The binder covers a mostly helical patch on a MarR family transcriptional regulator from Saccharopolyspora. One target helix offers a mix of nonpolar side chains, histidines and charges, and neighboring strands and a loop complete the surface. Every gain, loss or unchanged result described here is a computed estimate rather than a measurement, as is every structure.

Target sequence: MDDISPNVPQLLASAKRWFDDALHSSMRHSGEQPVTVAQAAVFASLDAAGTSVAELARRIGTTRQSVHQAVHGLIGMGLLEQVPDPTSARNRLVRVTEEGARVHHKALRTIEAIERELATRIGHDAVTALRAALDQPWDSPPLIR

Starting binder sequence: MENYLRQSIDVARRMYGKGNAEARDLIADLLEWAQEKLAEVPDTPENAETRRLLRELIEAAREYFRAN

Modelled complex:
């Protein structure tokens, strides 16, 4: 049997899925309604005072329709709300609610615990090195000839 | 991290004057977490804004408890 070792992009995709699955399962186990990957991206992209759907779409790199659907679901869960834009009476901003802040903080604490669990499995130095490598600026992608 | 810190500061300030148990528990959790993070994040130029925001969150949480 020939087993080709995965390349770095494949490893990153697998690692992302591992973390996403762990977070989803852990949040559900603790009684929280899970959010989709699209909904989590909205949380990560919000300004403190609120952010428009158009700006969220630009930051996330997706369509306004996709962001609108994610925001609508999160409003239905009571995690986000719409507020007036103080600079434009016709504009609406999306902002985290108190309940949304509670859930977001719990998710953050859960991710920290998942990272500690990984550290017990592969060693703290390995996790520290992984974080350091990913957190460095890599600059523009190269053109390979 | 910085966007999360700015959101958390805003939330803490919006909860000023709300003394219910759920509000107090959230602000207490944020305060404890921010204190832990400030002790963990190295005092380097690369972390200066993160550390500034952590101190601001701690102060916002303390202001909450002084009001309630």
């Amino acid at each position: 049997m020939d087993d080709i070792s995965p390349n770095v992009p494949q490893l990153l995709a697998s690692a992302k899925r591992w973390f996403d699955d762990a977070l989803h399962s852990s949040m559900r186990h603790s009684g929280e309604q899970p959010v989709t990957v699209a909904q989590a991206a909205v949380f990560a992209s919000l300004d403190a005072a609120g952010t428009s759907v158009a700006e969220l779409a630009r930051r996330i790199g997706t369509t306004r329709q996709s962001v609108h659907q994610a925001v609508h679901g999160l409003i239905g869960m009571g995690l986000l709300e719409q507020v007036p834009d103080p600079t434009s009476a016709r504009n609406r901003l999306v902002r985290v609610t108190e309940e949304g802040a509670r859930v977001h903080h719990k998710a953050l604490r859960t991710i920290e615990a998942i990272e500690r669990e990984l550290a017990t499995r592969i060693g703290h130095d390995a996790v520290t090195a992984l974080r350091a490598a990913l957190d460095q600026p890599w600059d523009s992608p190269p053109l390979i000839r | 991290m910085e966007n999360y810190l700015r959101q958390s500061i805003d939330v803490a300030r919006r909860m000023y004057g709300k003394g219910n148990a759920e509000a107090r528990d959230l602000i207490a959790d944020l305060l404890e977490w921010a204190q832990e993070k400030l002790a963990e994040v190295p005092d380097t130029p690369e972390n200066a804004e993160t550390r500034r925001l952590l101190r601001e969150l701690i102060e916002a949480a303390r202001e909450y408890f002084r009001a309630n």

On the binder's first helix, Tyr4 rests against target His104 and Leu108 and hydrogen-bonds to His105. Binder Gln7 hydrogen-bonds to the backbone of target Leu46, while binder Asp10, Val11 and Met15 meet target Ala48, Ala101 and Glu98, respectively. Binder Arg14 forms a salt bridge with target Glu81, and Lys18, in the binder's loop, forms another with target Glu98.

On the binder's second helix, Leu26 lies against target Arg102, Leu30 against target His105, and Trp33 across target His105, Leu108 and Arg109. Binder Glu36 and Lys37 pair with target Arg109 and Glu112. Each variant edits the reference, the best binder so far, and is compared with it. The starting design is the first reference.

## Variant 1: positions 10, 33 and 36

Together, p.Asp10Asn, p.Trp33Phe and p.Glu36Lys give a predicted loss. Binder Asn10 still touches target Ala48. Phe33 keeps target His105 and Leu108, but gives up tryptophan's contact with Arg109 and, lacking a ring NH, its hydrogen bond to Glu112. The charge reversal at binder position 36 removes the salt bridge to target Arg109. Either second-helix edit could account for the loss.

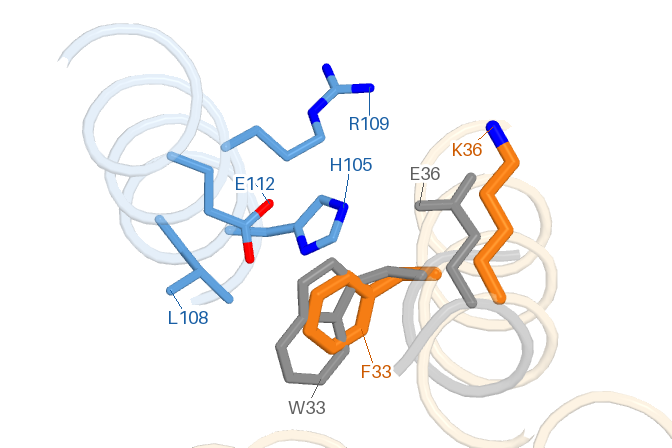
Binder edits p.Trp33Phe and p.Glu36Lys, with old side chains in gray, new ones in orange, and target His105, Leu108, Arg109 and Glu112 in blue. Here and below, any dashes link polar atoms that lie close in one sampled model; a bond that most other predictions lack is treated as absent in the text.

## Variant 2: position 30

The edit p.Leu30Met scores about level with the reference and is not kept. Both side chains lie against target His105, suggesting that one medium-sized nonpolar group can stand in for another here.

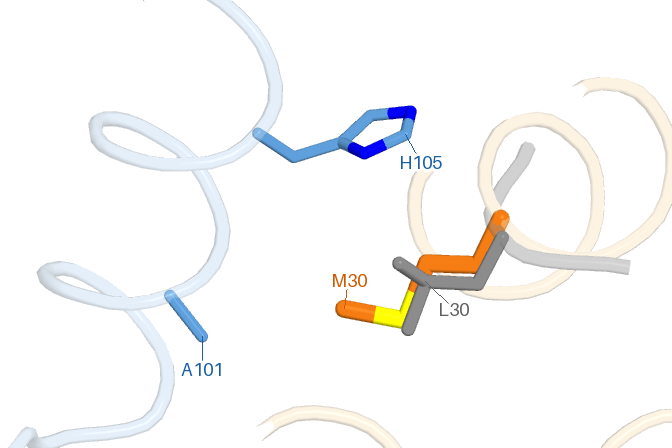
Binder edit p.Leu30Met with target Ala101 and His105.

## Variant 3: position 29

In the second helix, p.Asp29Glu is computed to be neutral, so the reference stays. Glutamate carries the same charge on a longer side chain, yet like aspartate it only grazes target His105 and Arg109.

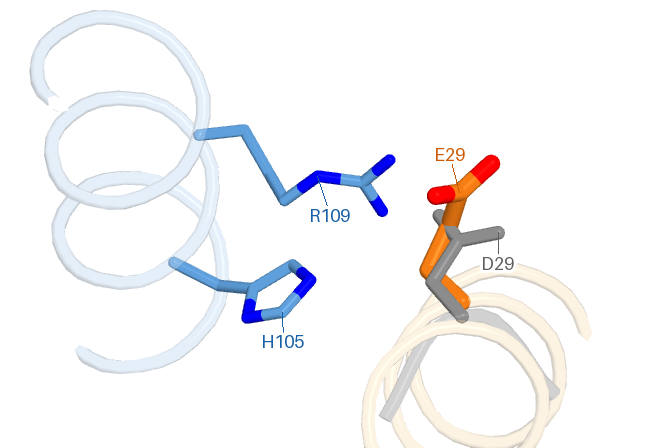
Binder edit p.Asp29Glu with target His105 and Arg109.

## Variant 4: positions 4, 11 and 37

Combining p.Tyr4Leu, p.Val11Leu and p.Lys37Ser is predicted to weaken binding greatly. The binder can no longer be placed reliably, so only the old contacts offer clues. Leucine cannot supply Tyr4's hydrogen bond to target His105, serine cannot replace the salt bridge to target Glu112, and a larger residue 11 might crowd target Ala101.

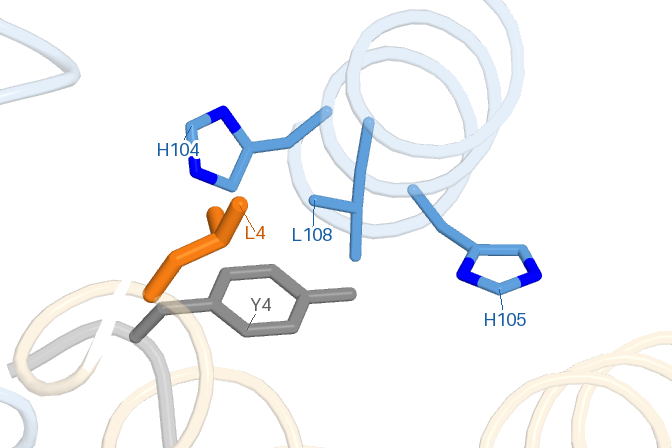
Binder edit p.Tyr4Leu with target His104, His105 and Leu108.

## Variant 5: positions 11 and 26

The pair p.Val11Met and p.Leu26Arg scores below the reference, and the binder adopts a different pose. Its residue 11 moves from target Ala101 to Pro86. Its residue 26 leaves target Arg102 to lie along Thr87, Ser88 and Ala89 and hydrogen-bond to the Pro86 backbone. Repulsion between the new arginine and target Arg102 could encourage the move, though the methionine may also contribute.

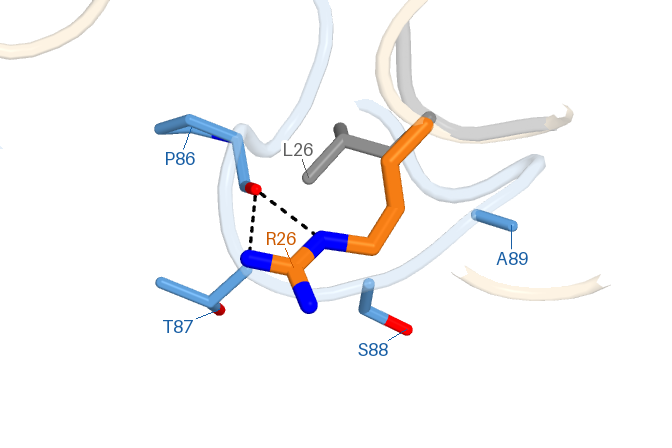
Binder edit p.Leu26Arg with target Pro86, Thr87, Ser88 and Ala89, the old binder superimposed on the new pose.

## Variant 6: positions 6 and 33

With p.Arg6Thr and p.Trp33Arg, the predicted loss is large, and no dependable pose emerges. Arg6, in the binder's first helix, only brushes target Ala48 in the reference, which makes position 33 the likelier cause. There, arginine replaces a broad aromatic surface with a positive charge that would sit near target Arg109.

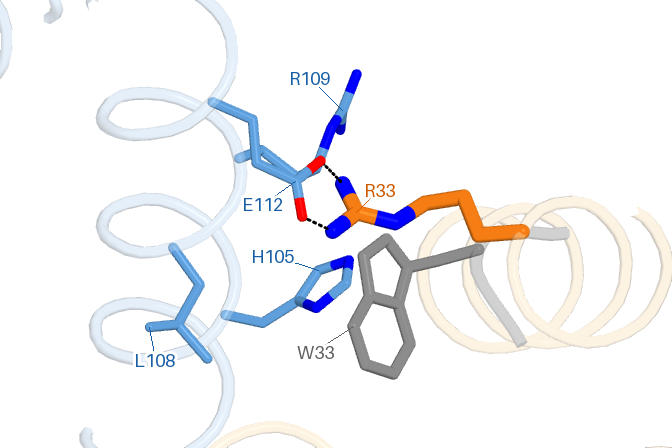
Binder edit p.Trp33Arg with target His105, Leu108, Arg109 and Glu112.

## Variant 7: positions 18 and 26

The edits p.Lys18Gln and p.Leu26Arg are disfavored by the calculation. Binder residue 18 loses its packing and salt bridge with target Glu98. The pose changes again, with binder Arg26 hydrogen-bonded to the target Pro86 backbone and lying along Thr87 to Ala89. Seeing this shift with two different companion edits points toward the arginine, although it is not tested alone.

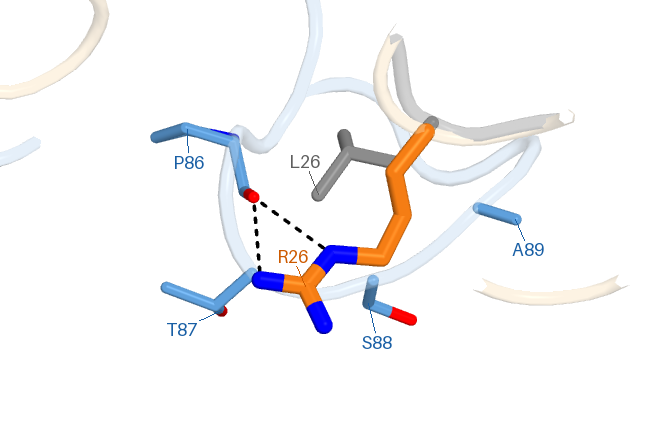
Binder edit p.Leu26Arg near target Pro86, Thr87, Ser88 and Ala89, with the old binder overlaid on the new pose.

## Variant 8: positions 7 and 14

The first-helix edits p.Gln7Glu and p.Arg14Asn are computed to be strongly unfavorable. Binder Glu7 trades the backbone hydrogen bond at target Leu46 for one to His104, plus contact with Ala48 and Val96. The short Asn14 retains none of arginine's interactions with the target: the Glu81 salt bridge, the Val96 backbone hydrogen bond and the packing against like-charged Arg95. Losing this hold on the strands plausibly outweighs the new contacts.

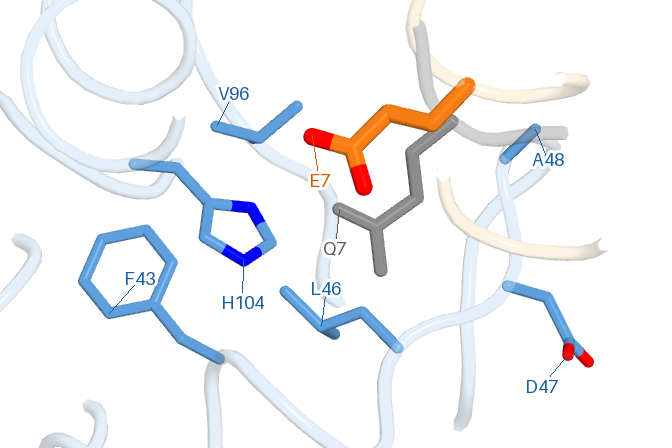
Binder edit p.Gln7Glu with target Phe43, Leu46, Asp47, Ala48, Val96 and His104.

## Variant 9: positions 5, 7 and 22

Together, p.Leu5Ile, p.Gln7Leu and p.Glu22Pro give a predicted gain, and all three enter the reference. Binder residue 7 gives up its hydrogen bond to target Leu46 and settles against Val96 and His104, a setting that seems to suit a nonpolar side chain. Binder residues 5 and 22 make no lasting target contact before or after, though proline may help start the second helix. No single edit can be credited.

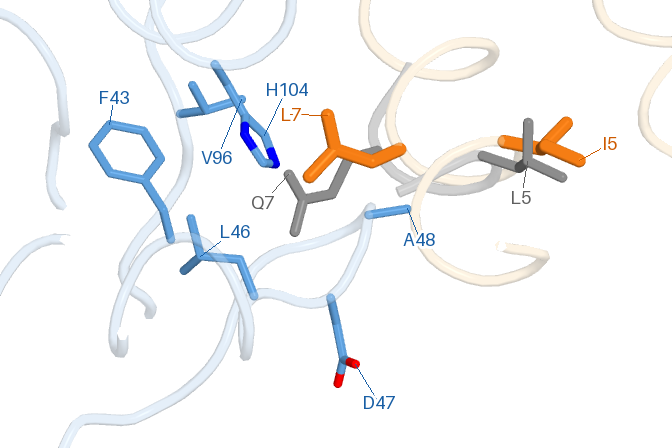
Binder edits p.Gln7Leu and p.Leu5Ile with target Phe43, Leu46, Asp47, Ala48, Val96 and His104.

## Variant 10: position 30

The edit p.Leu30Tyr is predicted to strengthen binding and is carried forward. Tyrosine lies against target His105, as leucine does, and binder Tyr4 now also packs against that histidine. A snugger enclosure of the histidine ring may explain the gain in this sequence background.

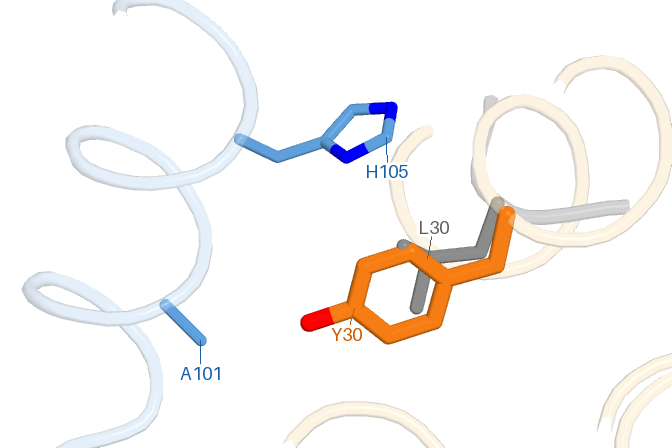
Binder edit p.Leu30Tyr with target Ala101 and His105.

## Variant 11: positions 11, 33 and 36

A variant carrying p.Val11Met, p.Trp33Phe and p.Glu36Tyr scores far below the reference. Binder Met11 reaches target Val96 and Glu98 as well as Ala101, and binder Leu7 picks up target Ala48. However, Phe33 loses tryptophan's contacts with target Arg109 and Glu112, and Tyr36 offers nothing in place of the Arg109 salt bridge. Extra packing on the first helix apparently does not compensate, and may itself bring strain.

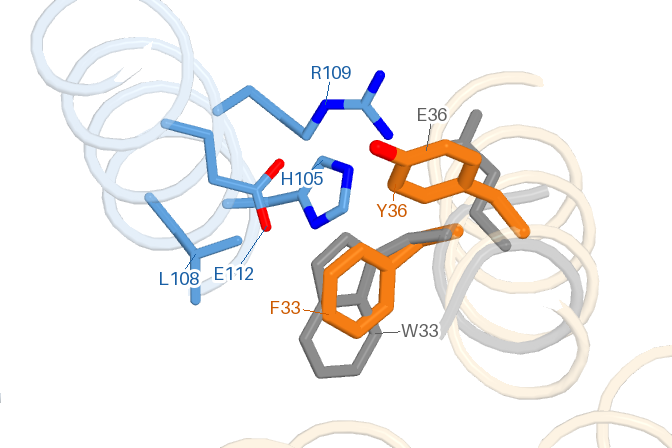
Binder edits p.Trp33Phe and p.Glu36Tyr with target His105, Leu108, Arg109 and Glu112.

## Variant 12: positions 3, 26 and 36

The set p.Asn3Asp, p.Leu26Ile and p.Glu36Gln produces a large predicted loss. In the current reference, Asn3 on the binder's first helix hydrogen-bonds to the target Leu46 backbone. Aspartate has no side-chain donor and loses that contact. Binder residue 26, which now rests on target Ala101, shifts to Arg102 as isoleucine. Uncharged Gln36 forfeits the salt bridge to target Arg109. The lost polar links are plausible causes, but their shares cannot be separated.

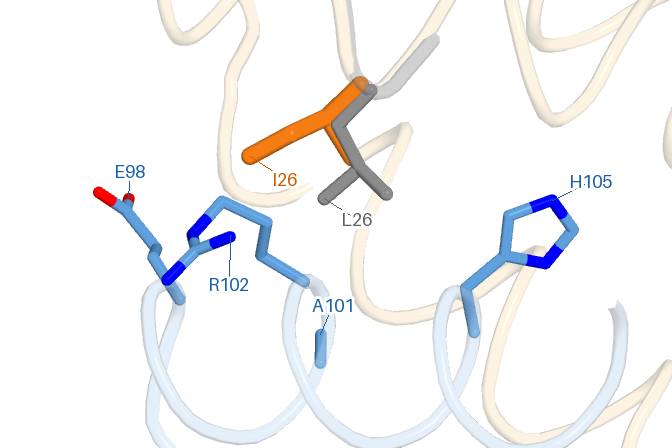
Binder edit p.Leu26Ile with target Glu98, Ala101, Arg102 and His105.

## Variant 13: position 15

For p.Met15Ser, the calculation finds essentially no change, and methionine stays. The small serine hardly reaches target Glu98, against which methionine rests, so that packing appears to contribute little.

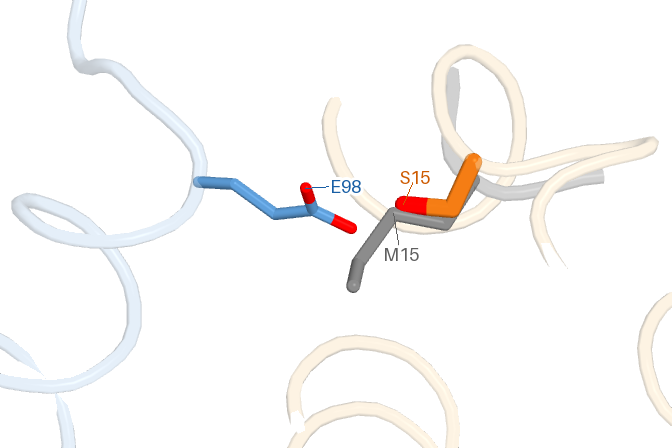
Binder edit p.Met15Ser with target Glu98.

## Variant 14: positions 15, 17 and 30

The edits p.Met15Leu, p.Gly17His and p.Tyr30Phe score on a par with the reference and are not adopted. Binder Leu15 maintains contact with target Glu98, and the binder's loop residue 17 still has no stable partner on the target. Phe30 lies against target His105 as tyrosine does, suggesting that the hydroxyl is dispensable.

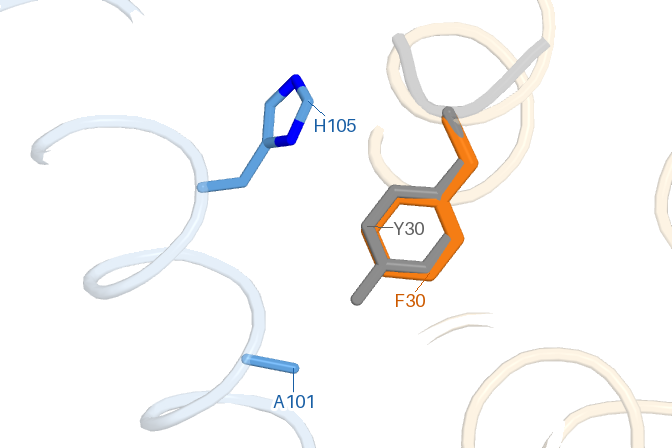
Binder edit p.Tyr30Phe with target Ala101 and His105.

## Variant 15: positions 18, 22 and 30

Combining p.Lys18Ala, p.Pro22Ser and p.Tyr30Met is computed to be unfavorable. Alanine removes the binder loop's salt bridge to target Glu98. Ser22 comes faintly into contact with target Glu98 and Arg102, while Met30 only skims target Ala101 and His105. The missing charge pair, looser packing on the histidine and loss of proline's rigidity could each play a part.

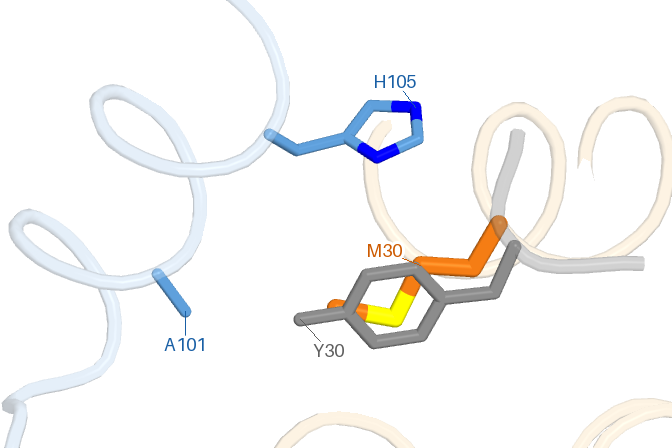
Binder edit p.Tyr30Met with target Ala101 and His105.

## Variant 16: positions 7, 18 and 32

Introducing p.Leu7Arg, p.Lys18Arg and p.Glu32Lys is predicted to weaken binding sharply. Binder Arg18 preserves the salt bridge to target Glu98. Binder Arg7 leaves target Val96 for Leu46, Asp47 and Ala48, hydrogen-bonding to His104 and the Phe43 backbone. On the binder's second helix, residue 32 goes from having no regular contact to placing a positive charge near target Arg109. Binder Tyr4 also stops packing against target His105. Repulsion and disturbed packing may outweigh the added hydrogen bonds.

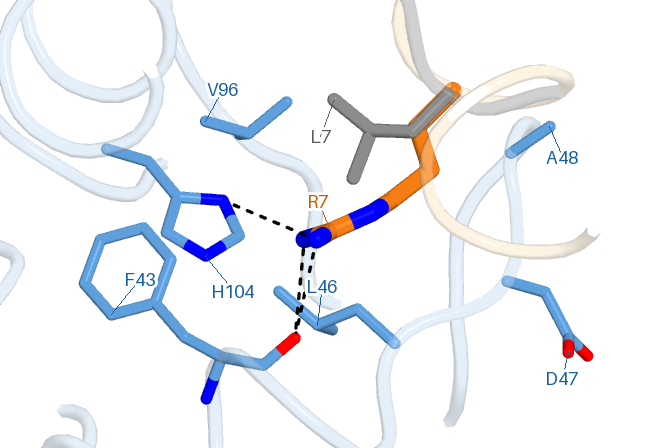
Binder edit p.Leu7Arg with target Phe43, Leu46, Asp47, Ala48, Val96 and His104.

## Variant 17: positions 26 and 30

The pair p.Leu26Tyr and p.Tyr30Ala is heavily disfavored by the calculation. Binder Tyr26 extends from target Ala101 to Arg102 and His105, whereas Ala30 scarcely reaches that histidine. Binder Asp29 gains packing and a hydrogen bond with target His105, plus a salt bridge to Arg109. These additions would not suggest a loss. Perhaps a ring at position 26 fits poorly, or cannot replace the bulk removed from position 30.

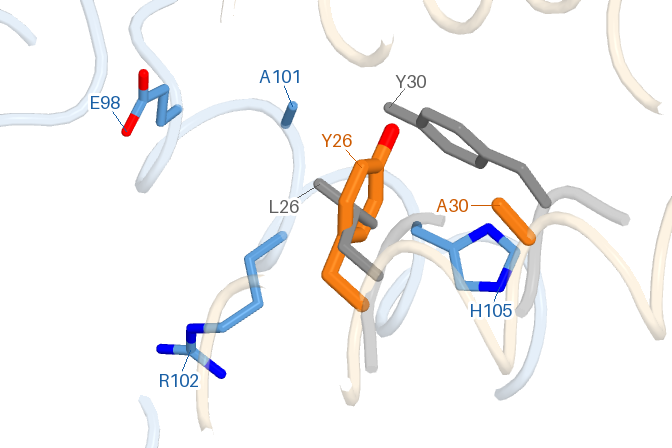
Binder edits p.Leu26Tyr and p.Tyr30Ala with target Glu98, Ala101, Arg102 and His105.

## Variant 18: positions 20 and 29

A variant carrying p.Asn20Thr and p.Asp29Glu scores above the reference and replaces it. In the binder's loop, Thr20 lightly touches target Glu98, where asparagine has no lasting contact. Binder residue 29 only grazes target His105, before and after. The contacts do not explain the gain. The neutral result for p.Asp29Glu in variant 3 hints at a role for threonine, but the background differs.

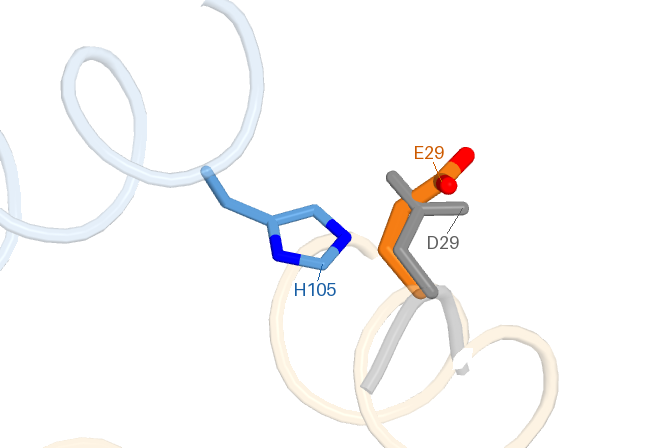
Binder edit p.Asp29Glu with target His105.

## Variant 19: positions 3 and 30

Together, p.Asn3Ser and p.Tyr30Leu are computed to be neutral, leaving the reference unchanged. Binder Ser3 loses the hydrogen bond to the target Leu46 backbone, while Leu30 maintains packing against target His105. That hydrogen bond therefore seems optional, and tyrosine's advantage in variant 10 may depend on the surrounding sequence or be masked here by the serine.

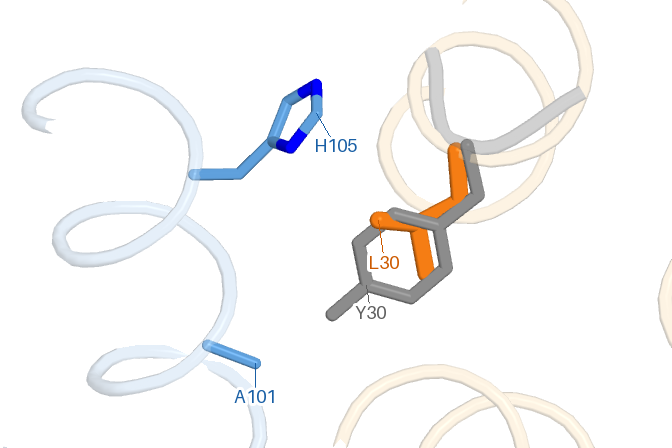
Binder edit p.Tyr30Leu with target Ala101 and His105.

## The resulting design

The best design is variant 18, which scores far above the start. It carries p.Leu5Ile, p.Gln7Leu, p.Asn20Thr, p.Glu22Pro, p.Asp29Glu and p.Leu30Tyr, and its interface is predicted with confidence.

Final binder sequence: MENYIRLSIDVARRMYGKGTAPARDLIAEYLEWAQEKLAEVPDTPENAETRRLLRELIEAAREYFRAN

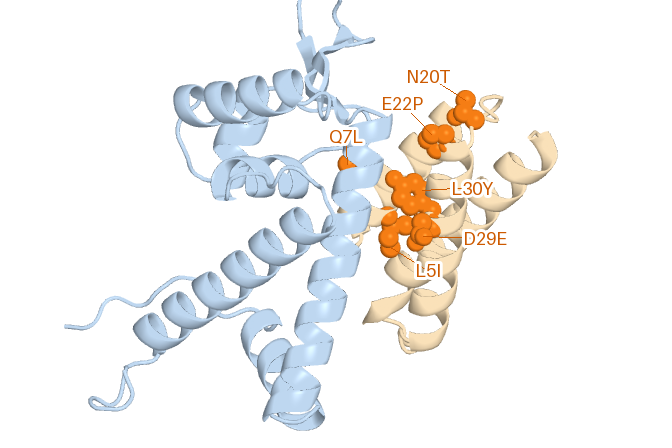
The whole final complex, with the target in pale blue, the binder in pale orange and the side chains that differ from the start as orange spheres.

## What this target wants from a binder

The predictions favor aromatic and nonpolar packing around target His105 and Leu108, supplied by binder Tyr4, Trp33 and a substantial side chain at position 30. Tyrosine there gives the only gain traced to a single edit, although variants with phenylalanine or leucine can match it. Aliphatic binder residues complete this surface, with Leu7 against target Val96, and Val11 and Leu26 against target Ala101.

Around this center, the calculations favor complementary charges: binder Arg14, Lys18, Glu36 and Lys37 opposite target Glu81, Glu98, Arg109 and Glu112, respectively. Every variant that removes one of these pairs, or replaces Trp33, scores lower, though always with other edits present. Binder position 15 is tolerant, and positions 3 and 17 appear to allow some change.

The predictions disfavor combinations that put arginine at binder position 26, a charge at 7, a positive residue at 32, 33 or 36 near target Arg109, or alanine at 30. They also disfavor the tested combinations that replace Tyr4 or enlarge Val11. Overall, they favor preserving the central packing and its surrounding salt bridges over adding contacts at their expense.